# Tuning an antibody Fv against a Thoeris anti-defense 2-like protein

The target is a Thoeris anti-defense 2-like domain-containing protein, and the sequence here may be just one domain of it.

Target sequence: MNFGEALHVLEQGGKVQRTGWNGNGMWLELQVPDEHSKMTLPYIFLSYPADAKNTPGARVPWAPSQTDVLAKDWQVV

Starting antibody Fv: VH: QVQLVQSGAEVKKPGASVKVSCKAFGYTSTNNIMHWVRQAPGQGLEWVGWIQPDSGRTRYAQKFQGRVTMTRDTSISTAYMELSRLRSDDTAVYYCARLIIYEPALYLLYWGQGTMVTVSS VL: DIQMTQSPSSVSASVGDRVTIACQASQSIDSYLNWYQQRPGKAPQLLIYKASTLQSGVPSRFSGSGSGTDFTLTINSLQPEDFATYYCQQSDKIPWTFGGGTKLEIK

Predicted complex (target, then binder):
């Protein structure tokens, strides 16, 4: 998929990743704010698997590169 | 093969709450998002919302915001939908359905048998 | 919200007939349209996804077409098991919305 298609999956609650990512099975999700959120607008975050070596189960803000945005190897997790 | 089995029919009075369960059996994809869809007698299908069981994250149709709560118990592969402050127009069959993402398509492939909720006044 | 308008609301037909059901979205949904069949007392079953792709196990007499706002389900050579209610559904935007349904009855 291109990123536009990946973004559509994210908007539907799905998870996406790049085939070429080096990070041990990481994926993206979309956070939609609720009454308990500090952020007031949606954002994309990067999730690490529970068995990740350095940051097991971590969820961090996603800072995409232009290479990520222009990539065509996006896939559903 | 995925099979979804829902809890039995319920009869409720206006102002009460109902909690419907949906248990999954068989093979599941890594994407396990569960949708809830209702159908009033003789009427069409209406989307209620979804829950992502691994995170507990939800999205609800605006119409149900504040009255619906979707939860799960991953240890028994079960999703729940609770609807509060029931009124007679909440009378419907409530379905759970498993989201399938076949890139880039999204659709509901596996459906529960439905749970009739009757709200009588 | 995206409104889905389905027509006709009902149709009478005989075994062997060809039937066409229309679905119109209130705004473009690209090809993010699914078709479901529902028999009385049963849950809906997926027939077609992404406007034109048949789900595995669905007979080839079913076909879908369209993109943007106008979509069509066609059933060639109706069989007795095809007498049911048919729903279109958009998967482009939350909330997901369904057409009002088309009841296909035996003439």
């Amino acid at each position: 998929m291109n990123f536009g298609e990946a973004l559509h999956v994210l908007e539907q609650g799905g998870k996406v990743q790049r085939t070429g990512w080096n990070g041990n099975g990481m994926w993206l999700e979309l956070q939609v704010p609720d009454e308990h959120s500090k952020m007031t607008l949606p954002y994309i975050f990067l999730s690490y698997p529970a068995d990740a070596k350095n940051t097991p189960g971590a969820r961090v803000p996603w800072a995409p590169s232009q290479t990520d945005v222009l990539a065509k190897d996006w896939q559903v997790v | 093969q995925v099979q979804l089995v829902q809890s039995g029919a319920e009869v409720k009075k206006p102002g009460a709450s109902v909690k419907v369960s949906c248990k999954a059996f068989g093979y599941t994809s890594t994407n396990n998002i569960m949708h809830w869809v209702r159908q009033a007698p003789g009427q069409g299908l209406e989307w209620v919302g979804w829950i992502q069981p691994d995170s507990g994250r939800t999205r609800y149709a605006q119409k149900f915001q504040g009255r619906v709560t979707m939860t799960r118990d991953t240890s028994i592969s079960t999703a729940y939908m609770e609807l509060s402050r029931l009124r007679s127009d909440d009378t419907a069959v409530y379905y759970c359905a498993r989201l399938i993402i076949y890139e880039p398509a999204l659709y509901l492939l596996y459906w529960g048998q439905g749970t009739m909720v009757t709200v009588s006044s | 919200d995206i409104q889905m308008t389905q027509s006709p609301s009902s149709v009478s037909a005989s075994v062997g007939d060809r039937v066409t059901i229309a679905c119109q979205a209130s705004q473009s949904i690209d090809s993010y349209l699914n078709w479901y069949q529902q028999r009385p007392g049963k849950a809906p079953q997926l027939l077609i996804y992404k406007a034109s792709t048949l789900q595995s196990g669905v007979p080839s007499r079913f076909s879908g077409s369209g993109s943007g706002t106008d979509f069509t389900l066609t059933i060639n050579s109706l069989q007795p098991e095809d007498f049911a209610t048919y729903y279109c559904q958009q998967s482009d935007k939350i909330p997901w919305t369904f057409g009002g349904g088309t009841k296909l009855e035996i003439k």

The site covers a target helix bearing Glu5, His8, Val9 and Gln12, the following Gly13–Lys15 loop, and nearby residues including Met1, Glu29, Val32 and Val76. Numbering runs sequentially along each chain, with no antibody scheme applied. All structures and binding outcomes here are predictions, with no measurements behind them.

## 1. Heavy-chain Trp50→Thr/Ser55→Gln

In the starting design, Trp50 rests against target Gln12 and Gly13, while Ser55 grazes target Arg59. My guess is that this pair weakens binding severely.

No reliable bound arrangement emerges, so there are no new contacts to read. Losing the broad indole ring is a plausible cause, but the two replacements cannot be separated.

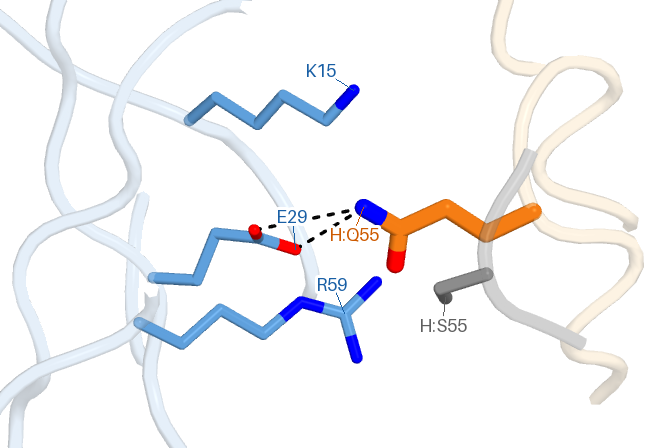
Heavy-chain Ser55→Gln near target Lys15, Glu29 and Arg59, with the old side chain gray, the new one orange and target residues blue. Throughout, dashed lines are the polar contacts of just the one model drawn; the text goes by what most predictions agree on, which may be fewer bonds.

## 2. Heavy-chain Asp54→Thr/Arg57→Ala

Asp54 forms a salt bridge with target Lys15. Arg57 hydrogen-bonds to the target's Leu30 backbone and Gln31, and leans on its Phe45. With these replacements, the binder is predicted to end up binding about as well as before.

Thr54 hydrogen-bonds to target Lys15, while Ala57 makes no lasting contact. The lost polar interactions may be worth little because water competes for them. The start remains the running best.

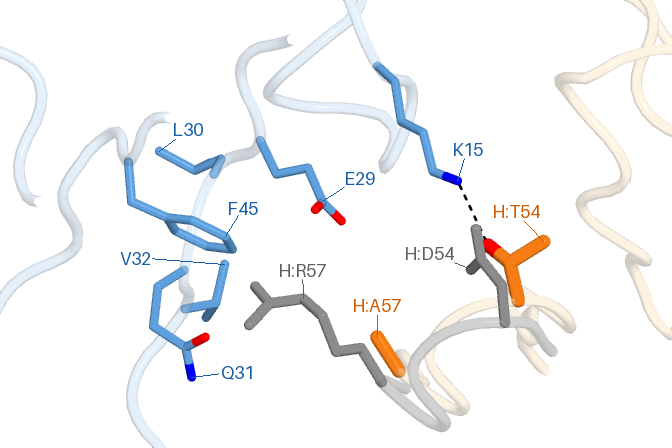
Heavy-chain Asp54→Thr/Arg57→Ala with target Lys15, Leu30, Gln31 and Phe45.

## 3. Heavy-chain Arg57→Gln

This design changes only the arginine that reaches target Leu30, Gln31 and Phe45. For this variant, predicted affinity relative to the running best stays level.

Gln57 keeps just the bond to the target's Leu30 backbone, again suggesting that arginine's extra reach adds little here. The replacement is not kept.

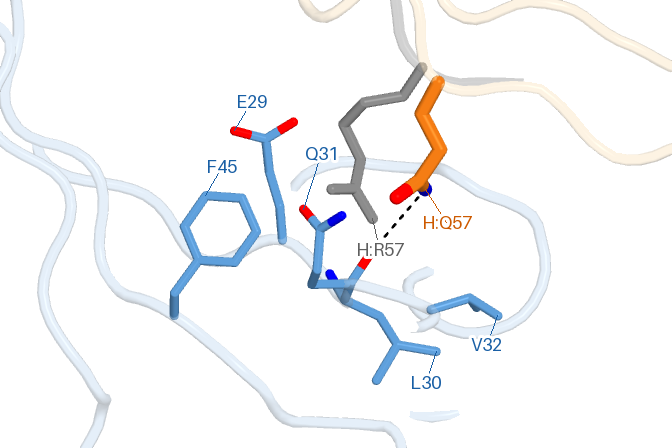
Heavy-chain Arg57→Gln with target Glu29, Leu30, Gln31 and Phe45.

## 4. Heavy-chain Gln52→Ala

Gln52 hydrogen-bonds to the backbone of target Gly13. I expect alanine to leave binding essentially unchanged.

Ala52 has no persistent contact, so the original bond probably does little more than repay the cost of shedding water. Glutamine stays.

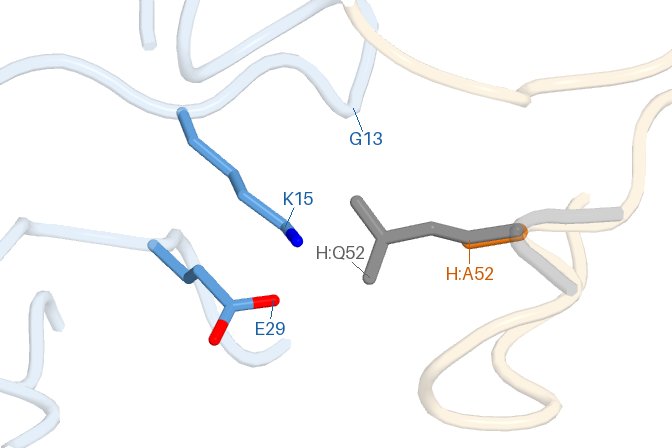
Heavy-chain Gln52→Ala with target Gly13, Lys15 and Glu29.

## 5. Heavy-chain Trp50→Ser/Leu106→Tyr

Both original residues press against target Gln12, and Trp50 also covers target Gly13. As for this pair, the modelled binder ends up binding about as well as before.

Ser50 loses contact, but Tyr106 spreads across target His8, Val9 and Gln12, hydrogen-bonding to His8 and the Val9 backbone. Heavy-chain Arg59 gains a bond to the target's Glu11 backbone, while light-chain Ser91 loses its bond to target His8. The tyrosine may compensate for the missing tryptophan, though neither replacement is tested alone. Neither is kept.

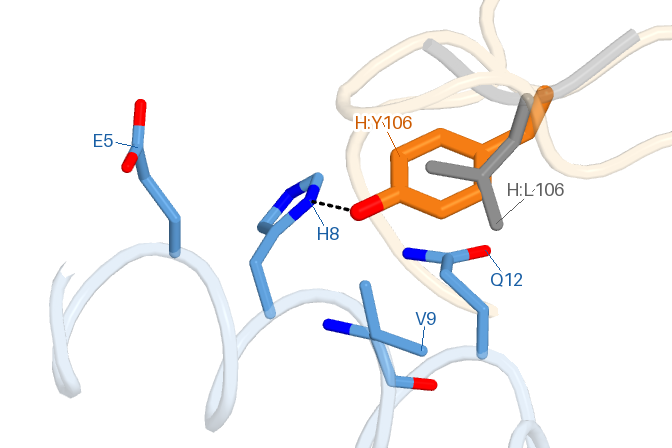
Heavy-chain Leu106→Tyr with target Glu5, His8, Val9 and Gln12.

## 6. Heavy-chain Gln52→Tyr/light-chain Ile94→Ser

Gln52 bonds to the target's Gly13 backbone, and Ile94 sits against target Gln12. For this variant, computed affinity falls far below that of the running best.

The complex is too uncertain to interpret. Since alanine is tolerated at heavy-chain 52, tyrosine's bulk or the loss of isoleucine's packing is a likelier cause than the missing glutamine.

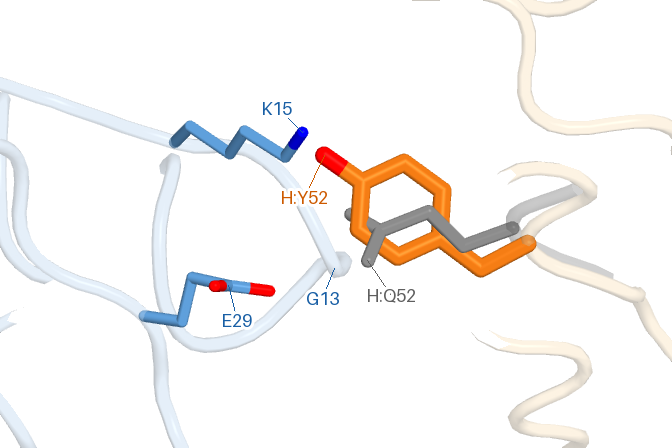
Heavy-chain Gln52→Tyr with target Gly13, Lys15 and Glu29.

## 7. Heavy-chain Glu103→Gly

Glu103, in CDR-H3, lies against target Met1, Gln75 and Val76 and hydrogen-bonds to the Val76 backbone. My prediction is that glycine strengthens binding, and this becomes the running best.

Gly103 only brushes the target, but neighboring heavy-chain Pro104 now meets target Met1. Heavy-chain Arg57 trades its bond to target Gln31 for a salt bridge with Glu29, and heavy-chain Gln52 loses its hydrogen bond. Removing a charged side chain from largely nonpolar surroundings may let the loop settle more comfortably.

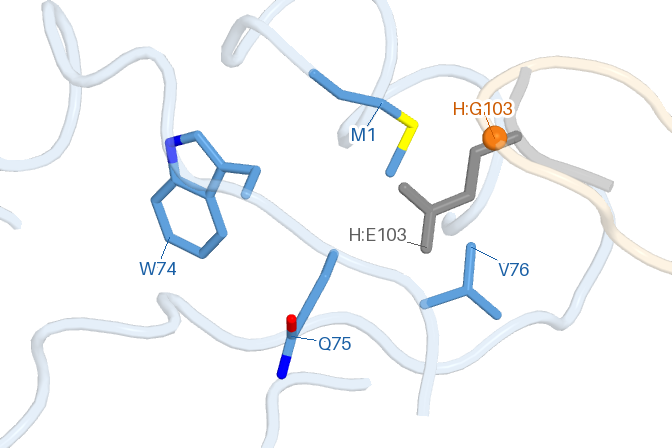
Heavy-chain Glu103→Gly with target Met1, Trp74, Gln75 and Val76.

## 8. Heavy-chain Ile33→Leu/Tyr102→Asp

Ile33, in CDR-H1, covers target Gly13, while Tyr102, in CDR-H3, has no stable target contact. With this pair, the binder ends up with better predicted binding, and both replacements carry forward.

Leu33 still covers target Gly13, and Asp102 likewise has no steady partner, so the contacts do not explain the gain. A better leucine fit or a change in loop behavior is possible.

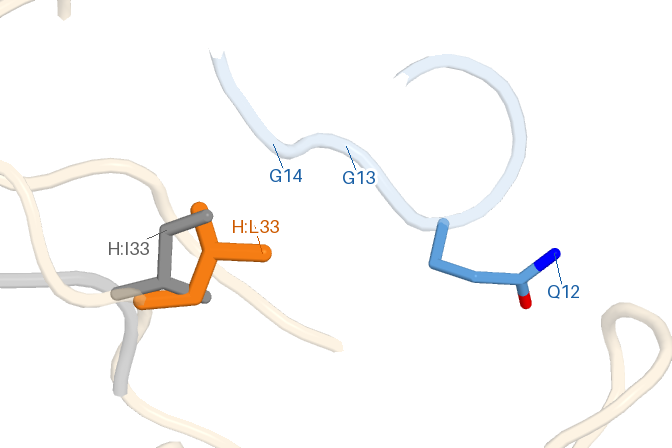
Heavy-chain Ile33→Leu with target Gln12, Gly13 and Gly14.

## 9. Light-chain Tyr32→Leu/Asp92→Ser

Tyr32 lies against target His8. Asp92 bonds to that histidine through its side chain, and to target His8 and Gln12 through its backbone. For this variant, predicted affinity relative to the running best falls.

Leu32 still touches the histidine, but Ser92 retains only the backbone bond to target Gln12. A looser hold on the histidine is the likely cost, and either replacement could contribute.

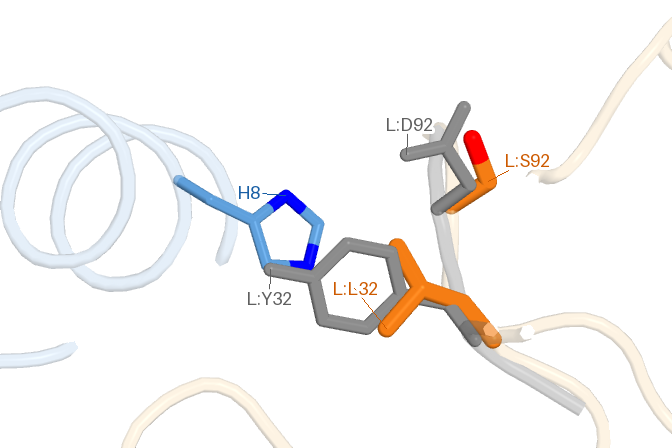
Light-chain Tyr32→Leu/Asp92→Ser with target His8.

## 10. Heavy-chain Leu33→Thr

Leu33 rests on target Gly13. My guess is that threonine weakens binding.

Thr33 makes no sustained contact, and light-chain Asp92 loses its bonds to target His8. Glycine leaves its backbone exposed, and threonine is probably too short to cover it, with effects that spread across the interface.

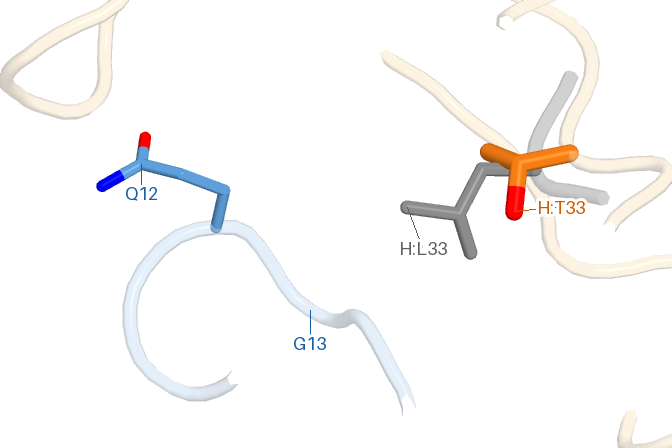
Heavy-chain Leu33→Thr with target Gln12 and Gly13.

## 11. Heavy-chain Leu106→His/light-chain Tyr32→His

Leu106 contacts target Gln12, and Tyr32 contacts target His8, one helical turn away. As for the double histidine design, it is predicted to end up binding much worse.

There is no dependable model of the complex. Polar imidazole rings may be poor substitutes for the packing surfaces along this helix.

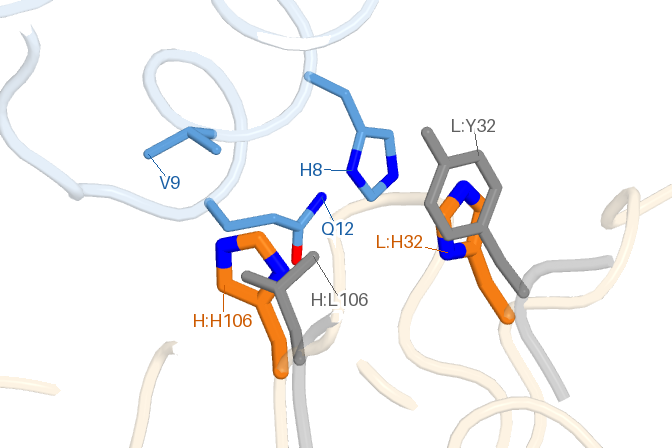
Heavy-chain Leu106→His/light-chain Tyr32→His with target His8, Val9 and Gln12.

## 12. Heavy-chain Trp50→Gly/Arg57→Phe

In the running best, Trp50 covers target Gly13 and bonds to the Gln12 backbone, while Arg57 engages target Glu29, Gln31 and Phe45. For this variant, modelled affinity falls sharply.

Gly50 loses contact, and Phe57 keeps only the packing against target Phe45. Position 57 tolerates earlier replacements, so I suspect the missing indole, here without a heavy-chain Tyr106 to compensate. The lost salt bridge to target Glu29 may also matter.

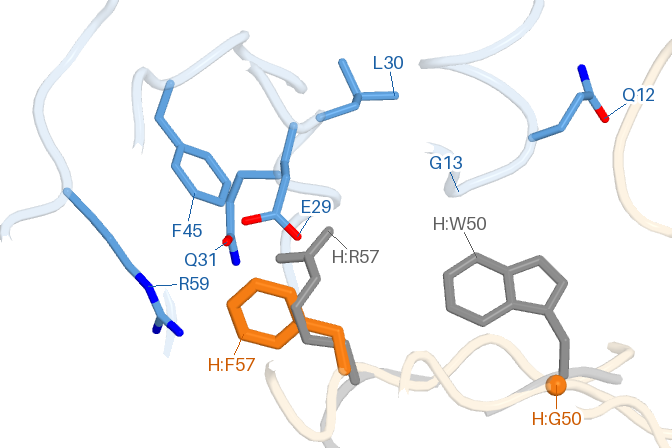
Heavy-chain Trp50→Gly/Arg57→Phe with target Gln12, Gly13, Glu29 and Phe45.

## 13. Heavy-chain Asp54→Asn/light-chain Ile94→Thr

Asp54 pairs with target Lys15, and Ile94 now just skims target Glu11 and Gln12. I expect these replacements to weaken binding.

Asn54 offers the lysine a neutral hydrogen bond, Thr94 grazes target Gln12, and heavy-chain Arg59 leaves target Val32. Charge loss may contribute, but design 2 tolerates it, so the light-chain change is also a suspect.

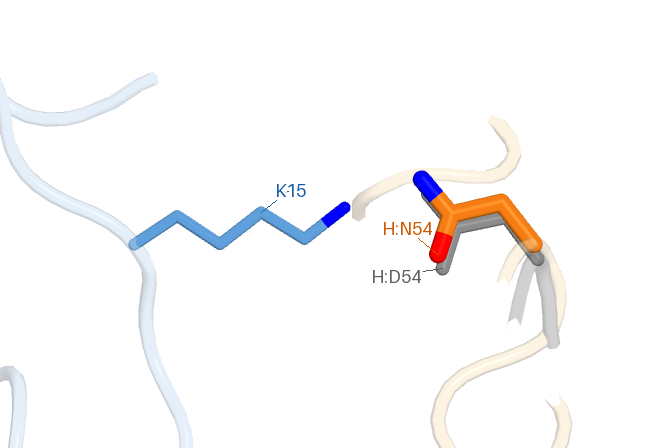
Heavy-chain Asp54→Asn with target Lys15.

## 14. Heavy-chain Gln52→Asp/light-chain Ser91→Tyr

Gln52 now lightly touches target Gly13 and Lys15, while Ser91 bonds through its backbone to target His8. With this pair, the modelled binder ends up binding better and becomes the running best.

Tyr91 keeps the backbone bond and adds packing against the histidine. Asp52 takes over the salt bridge to target Lys15 from heavy-chain Asp54. Either gain could outweigh the apparent costs: Asp52 sits near the like-charged target Glu29, heavy-chain Arg57 approaches target Lys15, and light-chain Asp92 loses its side-chain bond to target His8.

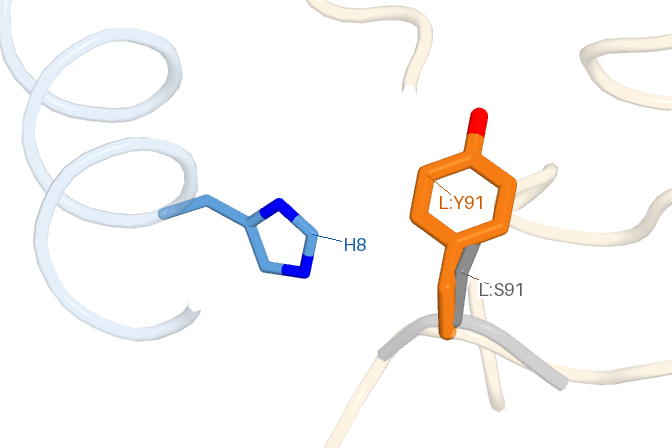
Light-chain Ser91→Tyr with target His8.

## 15. Heavy-chain Arg57→Lys/Gly103→Ile

Arg57 pairs with target Glu29 and bonds to the Gly13 backbone. Gly103 skims target Met1, Val9 and Val76. For this variant, predicted affinity falls far below that of the running best.

Lys57 keeps the salt bridge and bonds to the target's Leu30 backbone instead, while Ile103 presses on target Met1 and Val76. These reasonable-looking contacts do not explain the drop. Perhaps the loop needs glycine's small size or backbone freedom.

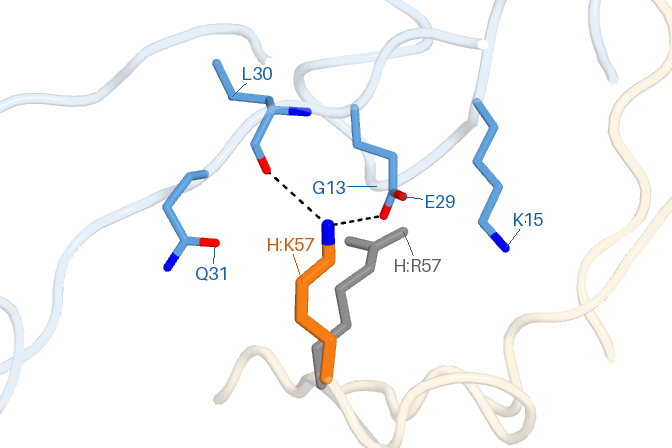
Heavy-chain Arg57→Lys with target Gly13, Lys15, Glu29 and Leu30.

## 16. Heavy-chain Asn31→Val/light-chain Tyr32→Glu

Asn31 grazes target Lys15, and Tyr32 flanks target His8. My prediction is that this pair weakens binding.

Val31 brushes target Val77, and Glu32 still meets the histidine. Heavy-chain Asp54 regains its salt bridge, but heavy-chain Trp50 loses its bond to the target's Gln12 backbone. A flexible carboxylate may be a poor stand-in for an aromatic ring, though its effect is not isolated.

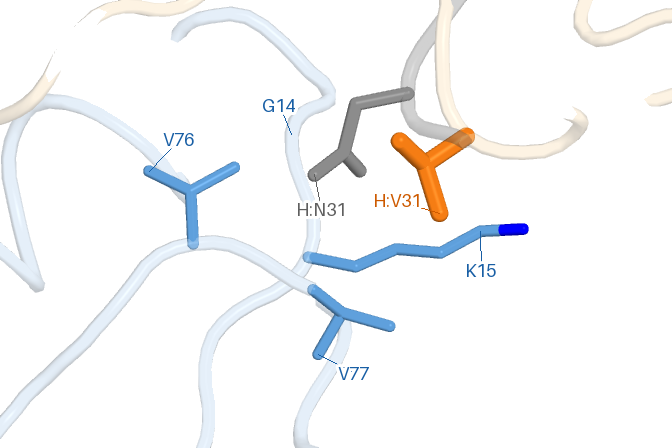
Heavy-chain Asn31→Val with target Gly14, Lys15, Val76 and Val77.

## 17. Heavy-chain Leu33→His/Gly103→Leu

Leu33 covers target Gly13, and Gly103 makes only glancing contact with target Met1, Val9 and Val76. As for these replacements, the binder is predicted to end up binding far worse.

His33 hydrogen-bonds to the target's Gly13 backbone. Leu103 lies against target Met1, Gln75 and Val76, while heavy-chain Pro104 loses Met1. This looks like a reversal of design 7, although putting a polar ring at position 33 may hurt too.

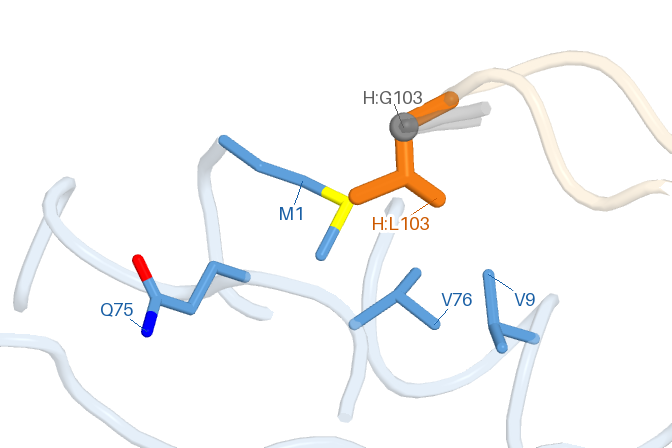
Heavy-chain Gly103→Leu with target Met1, Val9, Gln75 and Val76.

## The overall best design

Design 14 is the best, combining heavy-chain Ile33→Leu/Gln52→Asp/Tyr102→Asp/Glu103→Gly with light-chain Ser91→Tyr. It is predicted to bind far better than the start, with a confidently modelled interface.

Final sequences: VH: QVQLVQSGAEVKKPGASVKVSCKAFGYTSTNNLMHWVRQAPGQGLEWVGWIDPDSGRTRYAQKFQGRVTMTRDTSISTAYMELSRLRSDDTAVYYCARLIIDGPALYLLYWGQGTMVTVSS VL: DIQMTQSPSSVSASVGDRVTIACQASQSIDSYLNWYQQRPGKAPQLLIYKASTLQSGVPSRFSGSGSGTDFTLTINSLQPEDFATYYCQQYDKIPWTFGGGTKLEIK

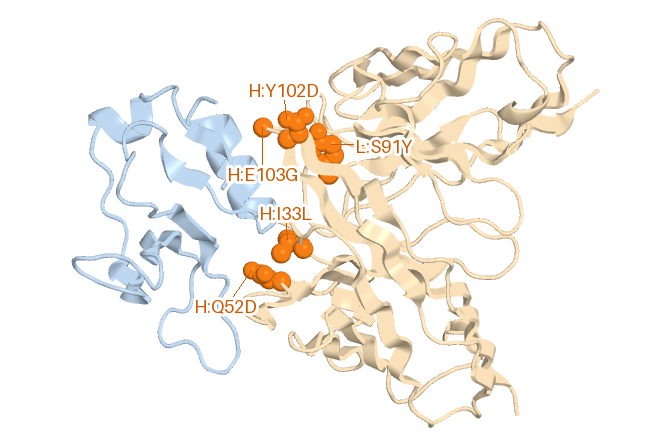
The whole final complex, with the target pale blue, the binder pale orange and side chains that differ from the start as orange spheres.

## What this target wants

The predictions favor a close wrap around target His8, Gln12 and Gly13. Light-chain Tyr32 and Tyr91 give the histidine aromatic neighbors, supported by backbone bonds from light-chain 91 and 92. Heavy-chain Leu106 and light-chain Ile94 and Trp96 surround the glutamine. Heavy-chain Leu33 and Trp50 supply large, nonpolar cover for the glycine.

At the patch formed by target Met1, Val9 and Val76, they favor glycine at heavy-chain 103, the only gain traced to a single replacement, leaving the packing to heavy-chain Ile101 and Pro104. An aspartate at heavy-chain 52 or 54 suits target Lys15, though its separate value is unproven. Heavy-chain 57 is forgiving, at least in the starting design.

The predictions argue against a short polar residue at heavy-chain 33. On the less direct evidence of paired replacements, they also discourage bulk at heavy-chain 103, replacing light-chain Tyr32, making light-chain 94 small and polar, and shrinking heavy-chain Trp50 without adding packing nearby.